The target was a CENP-V/GFA domain-containing protein from Pseudomonadota.

Target sequence: MRAAMQRPYRLSCHCGEIAIEVDAELSRLVECNCSTCRRSGFLHWKVDAAAVRLLTEKRRMSTYIWRGIGEGHHFCPTCGTAILRSGYPGDRVSLNARCIEGVDVFTLEVDRYDGRNDMPPGPLP

Starting nanobody, numbered sequentially along the chain: QLQLVESGGGLVQAGGSMRLSCAASRNIRNYEVGWHRQAPGKQRELVAKIYLDRTSYADSVKGRFTISRDNTKNTVYLQMNSLKVEDTAVYYCAAFDFMLELYYWGQGTQVTVSS

Folding the sequences together gives this model.
Amino acid sequence: MRAAMQRPYRLSCHCGEIAIEVDAELSRLVECNCSTCRRSGFLHWKVDAAAVRLLTEKRRMSTYIWRGIGEGHHFCPTCGTAILRSGYPGDRVSLNARCIEGVDVFTLEVDRYDGRNDMPPGPLP
Amino acid sequence: QLQLVESGGGLVQAGGSMRLSCAASRNIRNYEVGWHRQAPGKQRELVAKIYLDRTSYADSVKGRFTISRDNTKNTVYLQMNSLKVEDTAVYYCAAFDFMLELYYWGQGTQVTVSS
């Protein structure tokens, strides 16, 4: 049995300027191959927005908006780390599981979503 | 819209077998597809679900029912063996888009198991 991470989880960008705390079960993780996700490396962990506590002010993140679900790709402007995506139905947010402190992402089970074919195309191939 | 059309239901004697089909209007790669059933006066319950090669079953049907899929036909099957009168219900196909967290439902097919 692997050592289980216990909630709440802490997520942070590489430089440490952005941090959030998440009190939710670590569950289905999704890797998407759409034009945005394949470039950012975002590893989707969906949670209720109510489970997320910002440890740093929201305005410290920059936001990139491109067509589609989960408007608002929020990232650290200093180091570029993608942190969360907002705008999902039902007050859901998508967190970048790669940012979970103390977790080896190679140990996580990940489902694949074909966003290349099911999401709007990006401005570049 | 994703559209789902169930078929294969009908009348069968207890101990018999039946296969249900759920035909999808497009590729089902991004969906967790499941069969649910609702007997008269009861709540709808999940019977079986499949995503890629991973399956799960309700305890009441384990060992008797098998869910499978044929990606070339965009179709999910429920093979039902050793049927019991208690399996009588309307069976619904549902597809869950696990990125959008949205469900799409078929209209259902009646299965009646007579003793």

All structures and binding changes described here were computed predictions, not measurements.

The first variant, N30→L/R54→N/M99→F, came out far behind the starting nanobody in the prediction. Originally, N30 in CDR1 hydrogen-bonded to target D118 and the D114 backbone, R54 in CDR2 formed salt bridges with target E109 and D111, and M99 in CDR3 lay against target V30, C32, H44 and Y113. The variant could not be placed reliably on the target, and no single substitution could be blamed.

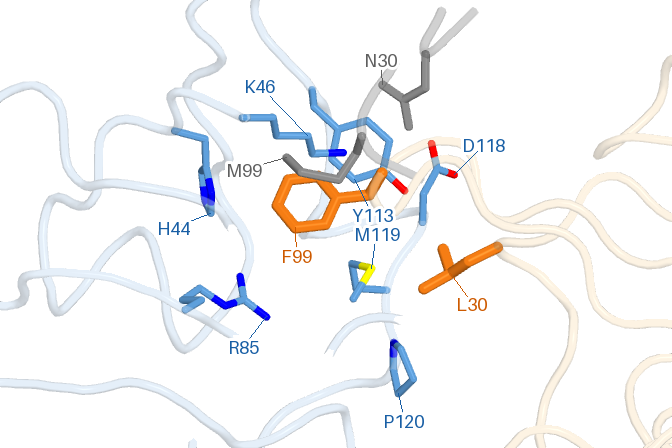
M99→F and N30→L near target H44, Y113 and D118, with old side chains gray, new ones orange and target residues blue. Only one of the repeated predictions is pictured each time, with dashes for its possible hydrogen bonds; the discussion ignores those that don't recur across predictions.

N30→K alone also fell far behind, leaving the binding mode uncertain. Asparagine had rested on target Y113 and D114 while making its hydrogen bonds. Lysine might seem suited to the nearby aspartates, but its long side chain probably could not reproduce the geometry of a short amide.

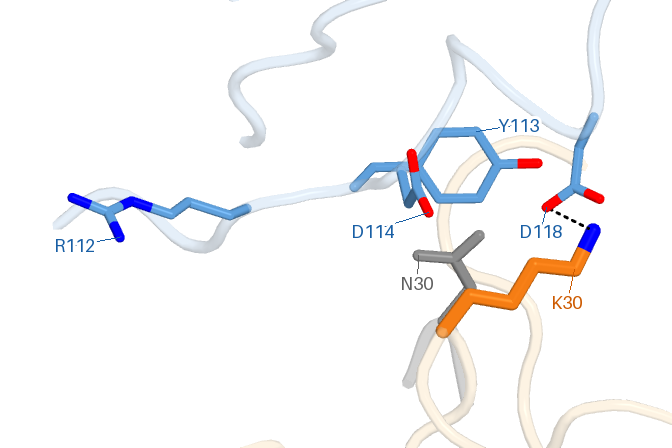
N30→K beside target Y113, D114 and D118.

Y51→F, in CDR2, came out ahead in the prediction and became the parent sequence. Phenylalanine kept the ring against target D111 but gave up tyrosine's hydrogen bond to the target R112 backbone. That bond was apparently dispensable, although the contacts did not explain why removing the hydroxyl helped.

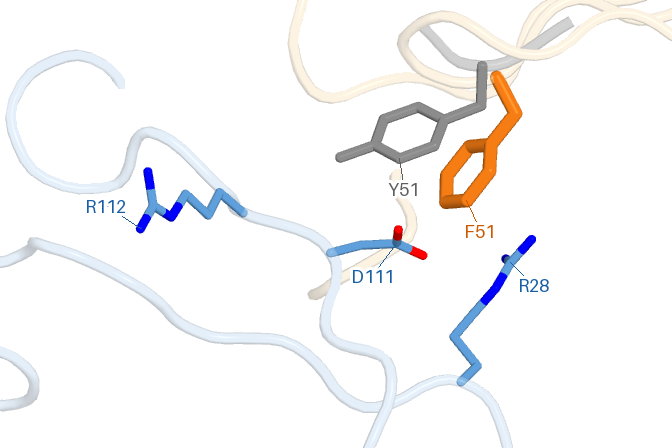
Y51→F with target R28, D111 and R112.

F98→P, in CDR3, finished behind the new parent sequence. Phenylalanine had spread across target R28, V30, R112 and Y113, whereas proline reached only Y113. The reduced coverage, perhaps together with proline's constraint on the loop, was a likely cause.

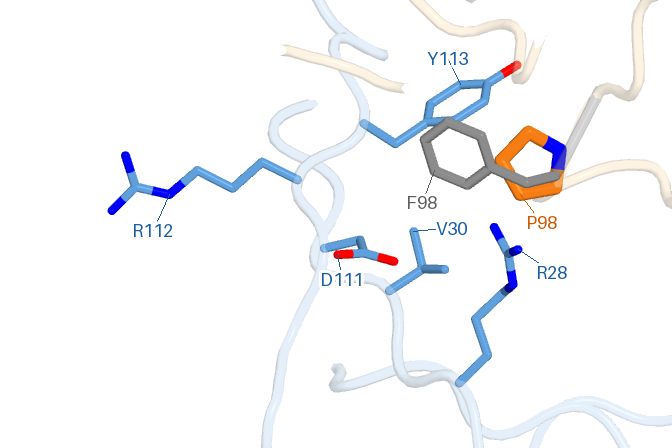
F98→P among target R28, V30, R112 and Y113.

The prediction put N30→V far behind, with no dependable model of the complex. Valine is close to asparagine in size, but its side chain cannot hydrogen-bond to target D118 or the D114 backbone. Taken with the lysine result, this suggested that the position needed both polarity and a short reach.

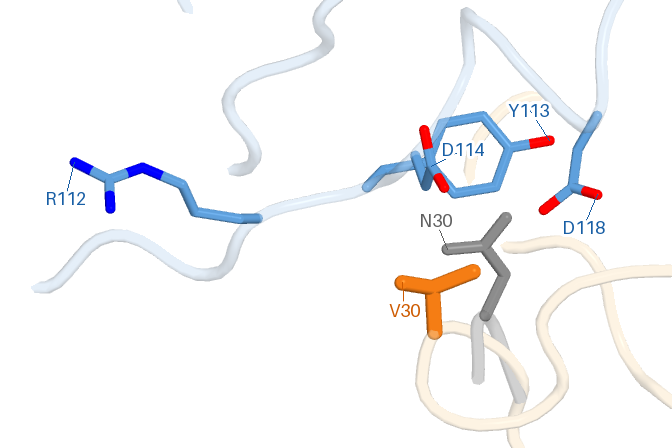
N30→V next to target Y113, D114 and D118.

The CDR3 variant D97→S/F98→L/L100→Y trailed by a wide margin. In the parent sequence, D97 hydrogen-bonded to target Y113, F98 covered the patch around target V30 and Y113, and L100 touched target I69 and M119. The altered loop had no trustworthy placement, and the effects of its substitutions could not be separated.

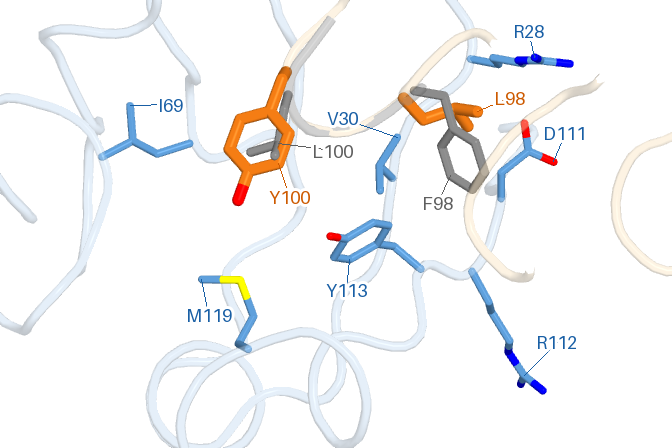
F98→L and L100→Y near target V30, I69, Y113 and M119.

F98→I came out ahead and joined Y51→F in the parent sequence. Isoleucine held on to target V30 and Y113 while releasing R28 and R112. Target R28 also lost its salt bridge to binder E32 and settled against binder R54. A compact, branched side chain may have fitted the hydrophobic part of this patch better than a broad ring.

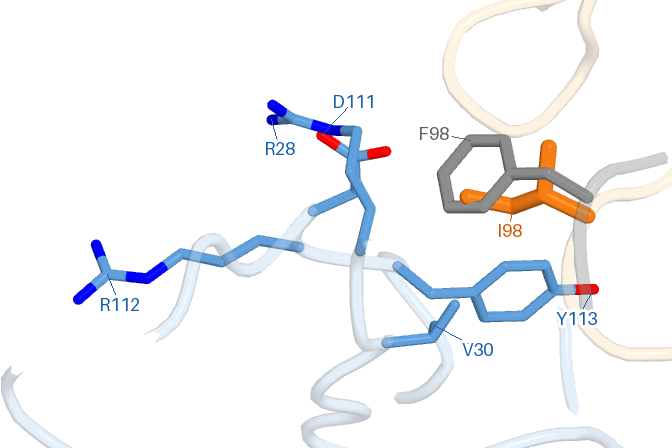
F98→I with target R28, V30, R112 and Y113.

With I28→L/D97→H/L102→E, the nanobody fell behind in the prediction. Position 28 in CDR1 had no lasting target contact in either form. In CDR3, histidine stayed against target Y113 but hydrogen-bonded to D118 instead, and glutamate gave up leucine's contact with target P89. Binder I98 and M99 also lost target V30 and C32, respectively, hinting that the combination had shifted the loop.

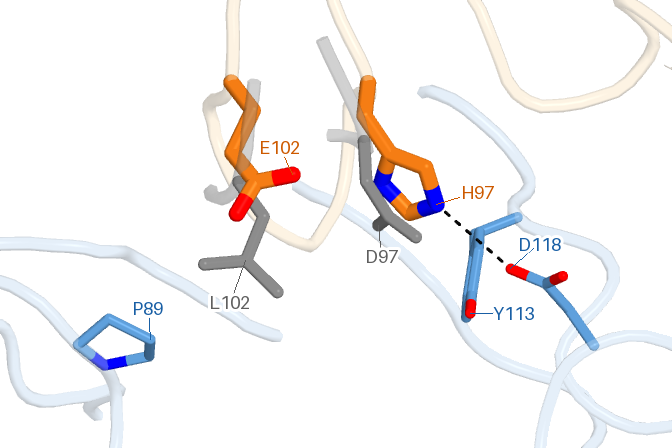
D97→H and L102→E beside target P89, Y113 and D118.

F51→P landed far behind. The ring's contact with target D111 disappeared, and proline only grazed target R28. Binder R54 lost its salt bridge to D111, while binder D53 ended up near that same negative charge. Proline probably rearranged CDR2 as well as removing a packing surface.

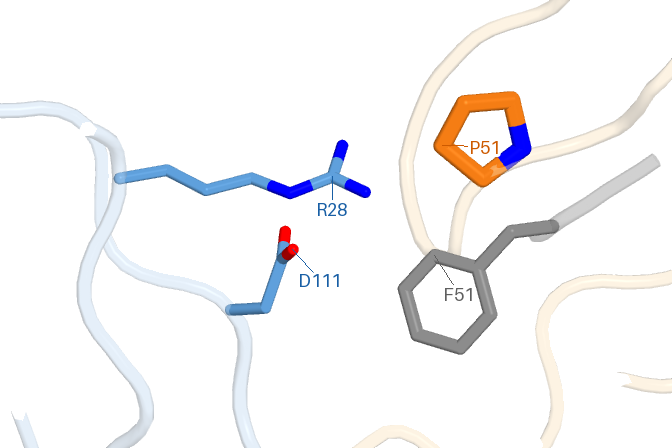
F51→P near target R28 and D111.

R29→S/N30→Y/M99→Y came out far behind too, and its position on the target was unresolved. The parent sequence had used R29 in CDR1 to hydrogen-bond to the target R112 backbone, and M99 to contact target V30, C32, H44, Y113 and M119. Given the earlier single substitutions, losing N30 might have been enough, but this variant did not isolate it.

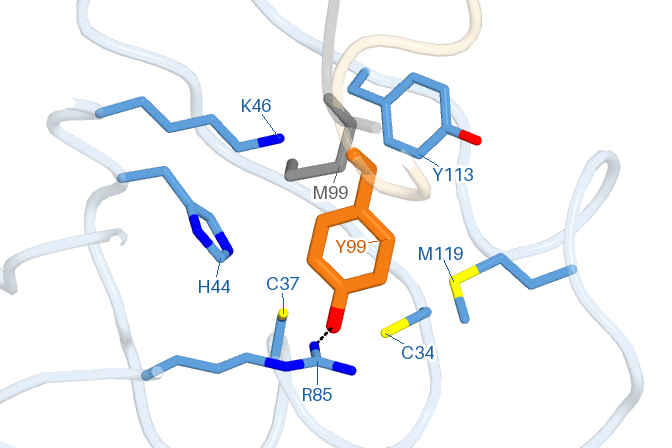
M99→Y among target H44, K46, Y113 and M119.

E101→F, in CDR3, left the design far behind the parent sequence. Glutamate had lain along target K46 and formed a salt bridge with target R92. Phenylalanine touched both but offered no negative charge, which this basic patch appeared to require. Binder L100 also lost contact with target M119.

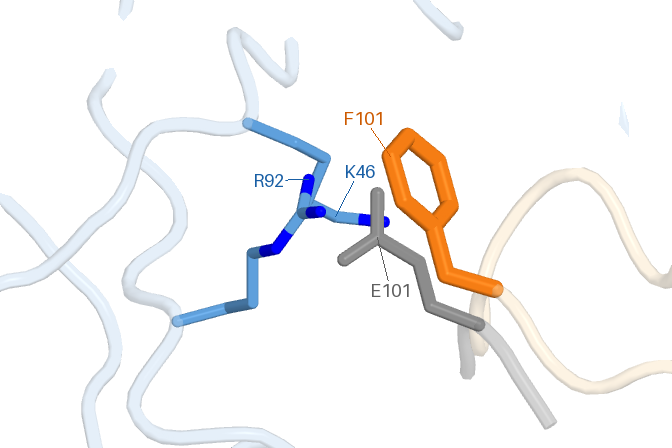
E101→F with target K46 and R92.

D53→T, in CDR2, came out about level in the prediction and was not kept. Neither residue engaged the target consistently, which probably accounted for the tolerance. Binder L100 lost target M119 here as well, at no evident cost.

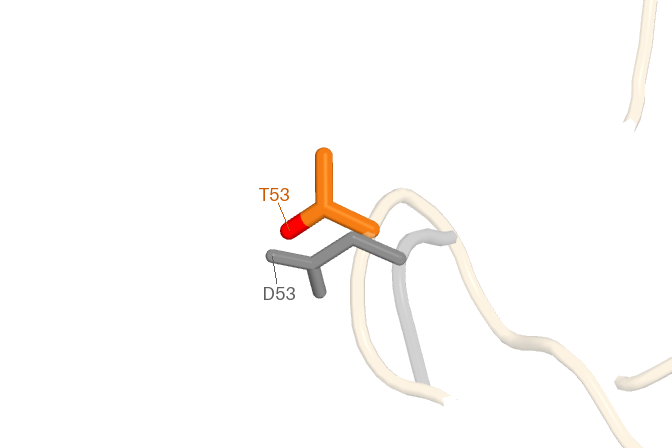
D53→T, with no target residue close enough to be drawn.

D97→L dropped far behind. Aspartate had both packed against target Y113 and hydrogen-bonded to it, while leucine merely brushed it. Binder K49 also came close to the like-charged target R28. As the histidine-containing variant had lost the same hydrogen bond, an acceptor for Y113 seemed important here.

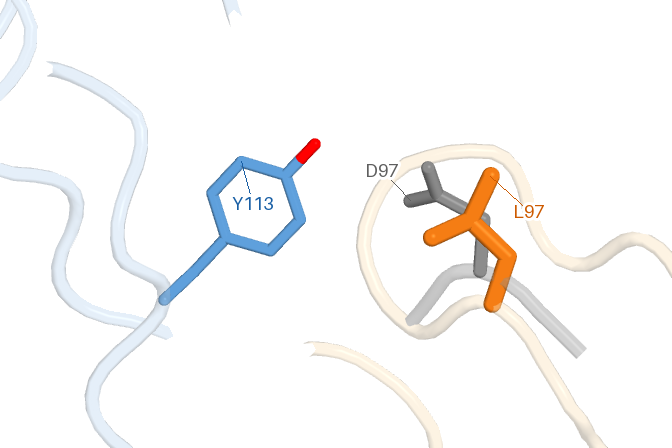
D97→L beside target Y113.

I98→L came out behind in the prediction. Leucine kept target Y113 but exchanged V30 for D111, and binder M99 lost V30 too. The two isomers differ only in where they branch, so shape probably mattered. Like proline before it, leucine failed to cover target V30.

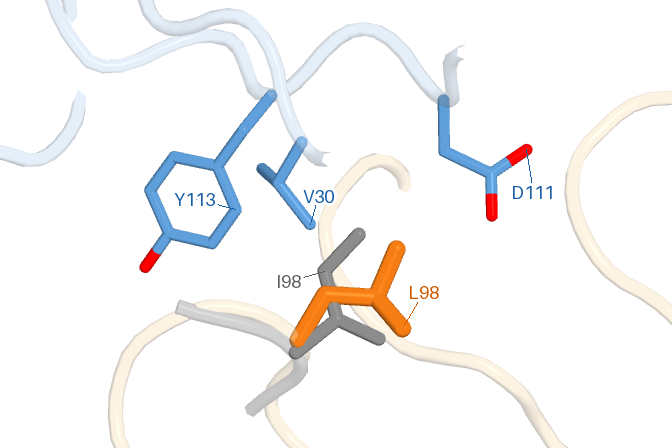
I98→L with target V30, D111 and Y113.

M99→W fell far behind and gave no reliable bound structure. Methionine had nestled among target V30, C32, H44, Y113 and M119, with its backbone hydrogen-bonded to target K46. A rigid indole was probably too bulky for this space, a reading consistent with the combined variants that carried phenylalanine or tyrosine here.

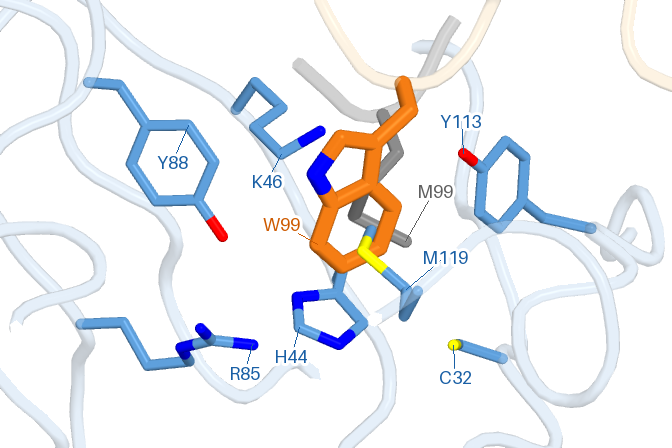
M99→W among target C32, H44, K46, Y113 and M119.

E101→D finished roughly even with the parent sequence, which retained glutamate. Aspartate preserved the salt bridge to target R92 and formed another with target K46. Set beside the phenylalanine result, this suggested that charge mattered more than side-chain length.

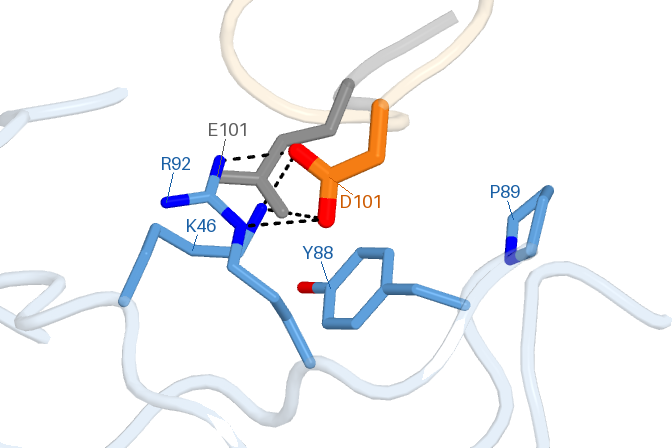
E101→D near target K46, Y88, P89 and R92.

The prediction placed F51→G/R54→Y/L100→D far behind, without a credible arrangement of the complex. These substitutions removed the ring and the positive charge that had met target D111, and put a carboxylate where leucine had touched target M119. Any of them could have contributed.

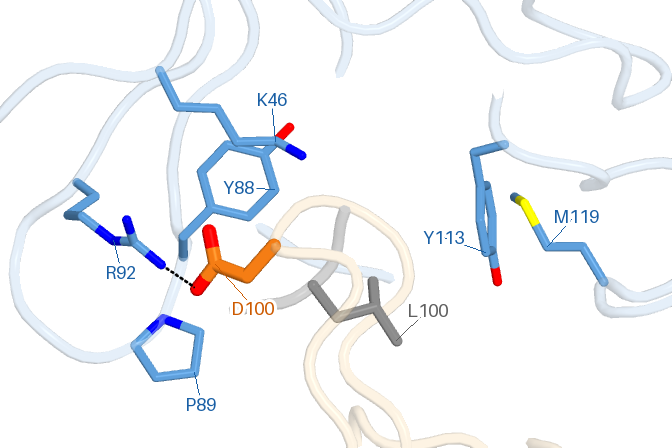
L100→D near target Y88, P89, Y113 and M119.

R26→I/L100→I/L102→S ended up behind. R26 in CDR1 had only skimmed target D118, and isoleucine found no stable partner there. Binder position 100 moved from target M119 to P89, which S102 no longer reached, and binder D97 stopped packing against target Y113. Poorer CDR3 packing was a plausible cause, though no substitution was tested alone.

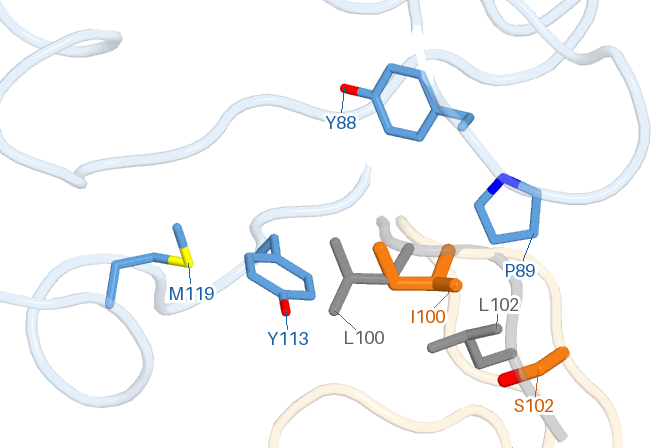
L100→I and L102→S with target P89, Y113 and M119.

R26→F/F96→L/L100→F came out ahead in the prediction and was carried forward. F26 made no persistent target contact, nor did CDR3 position 96 before or after. Where L100 had touched only target M119, F100 reached Y113, M119, P120 and L124. Binder L2 and N27 gained contacts with target P121 and D118, respectively, and binder N30 shifted its D118 hydrogen bond to the backbone. Binder E101 and L102 gave up packing on target K46 and P89. The broader reach of F100 offered a plausible explanation, but the gain belonged to the substitutions as a set.

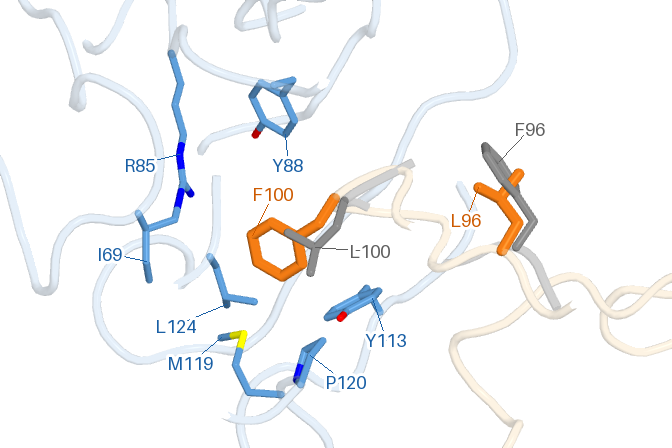
L100→F and F96→L with target Y113, M119, P120 and L124.

The best design overall carried R26→F/Y51→F/F96→L/F98→I/L100→F and came out far ahead of the starting nanobody in the prediction, with a confidently modelled interface.

Final sequence: QLQLVESGGGLVQAGGSMRLSCAASFNIRNYEVGWHRQAPGKQRELVAKIFLDRTSYADSVKGRFTISRDNTKNTVYLQMNSLKVEDTAVYYCAALDIMFELYYWGQGTQVTVSS

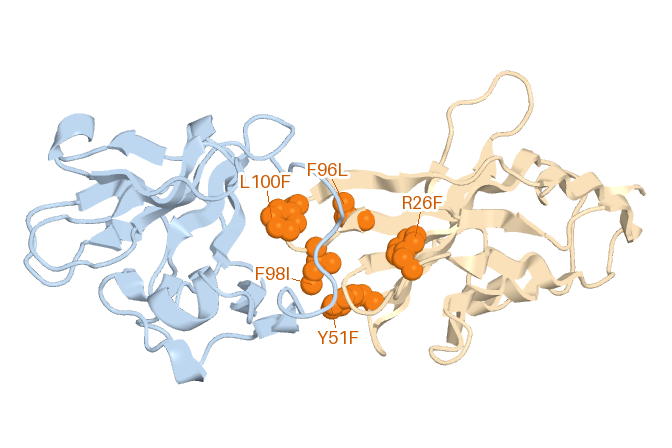
The whole final complex, with the target pale blue, the binder pale orange and side chains that differ from the start as orange spheres.

Overall, the predictions favored a binder that surrounded target Y113 with well-placed polar groups and closely fitting hydrophobic ones. The polar positions were asparagine at 30, bonded to target D114 and D118, and aspartate at 97, bonded to Y113 itself. The hydrophobic positions were β-branched isoleucine at 98, against target V30, and flexible methionine at 99, against target C32 and H44. Phenylalanine at 100 extended the interface toward target M119, P120 and L124, although it was tested only in combination. Around this center, the predictions favored either acidic residue at 101 for target R92, and phenylalanine at 51 for target D111, which also paired with binder R54.

The substitutions to avoid, as far as predicted binding went, were those that removed the hydrogen bonds at 30 or 97, put proline at 51 or 98, moved the branch point at 98, placed a bulky aromatic at 99, or replaced the charge at 101 with a hydrophobic ring.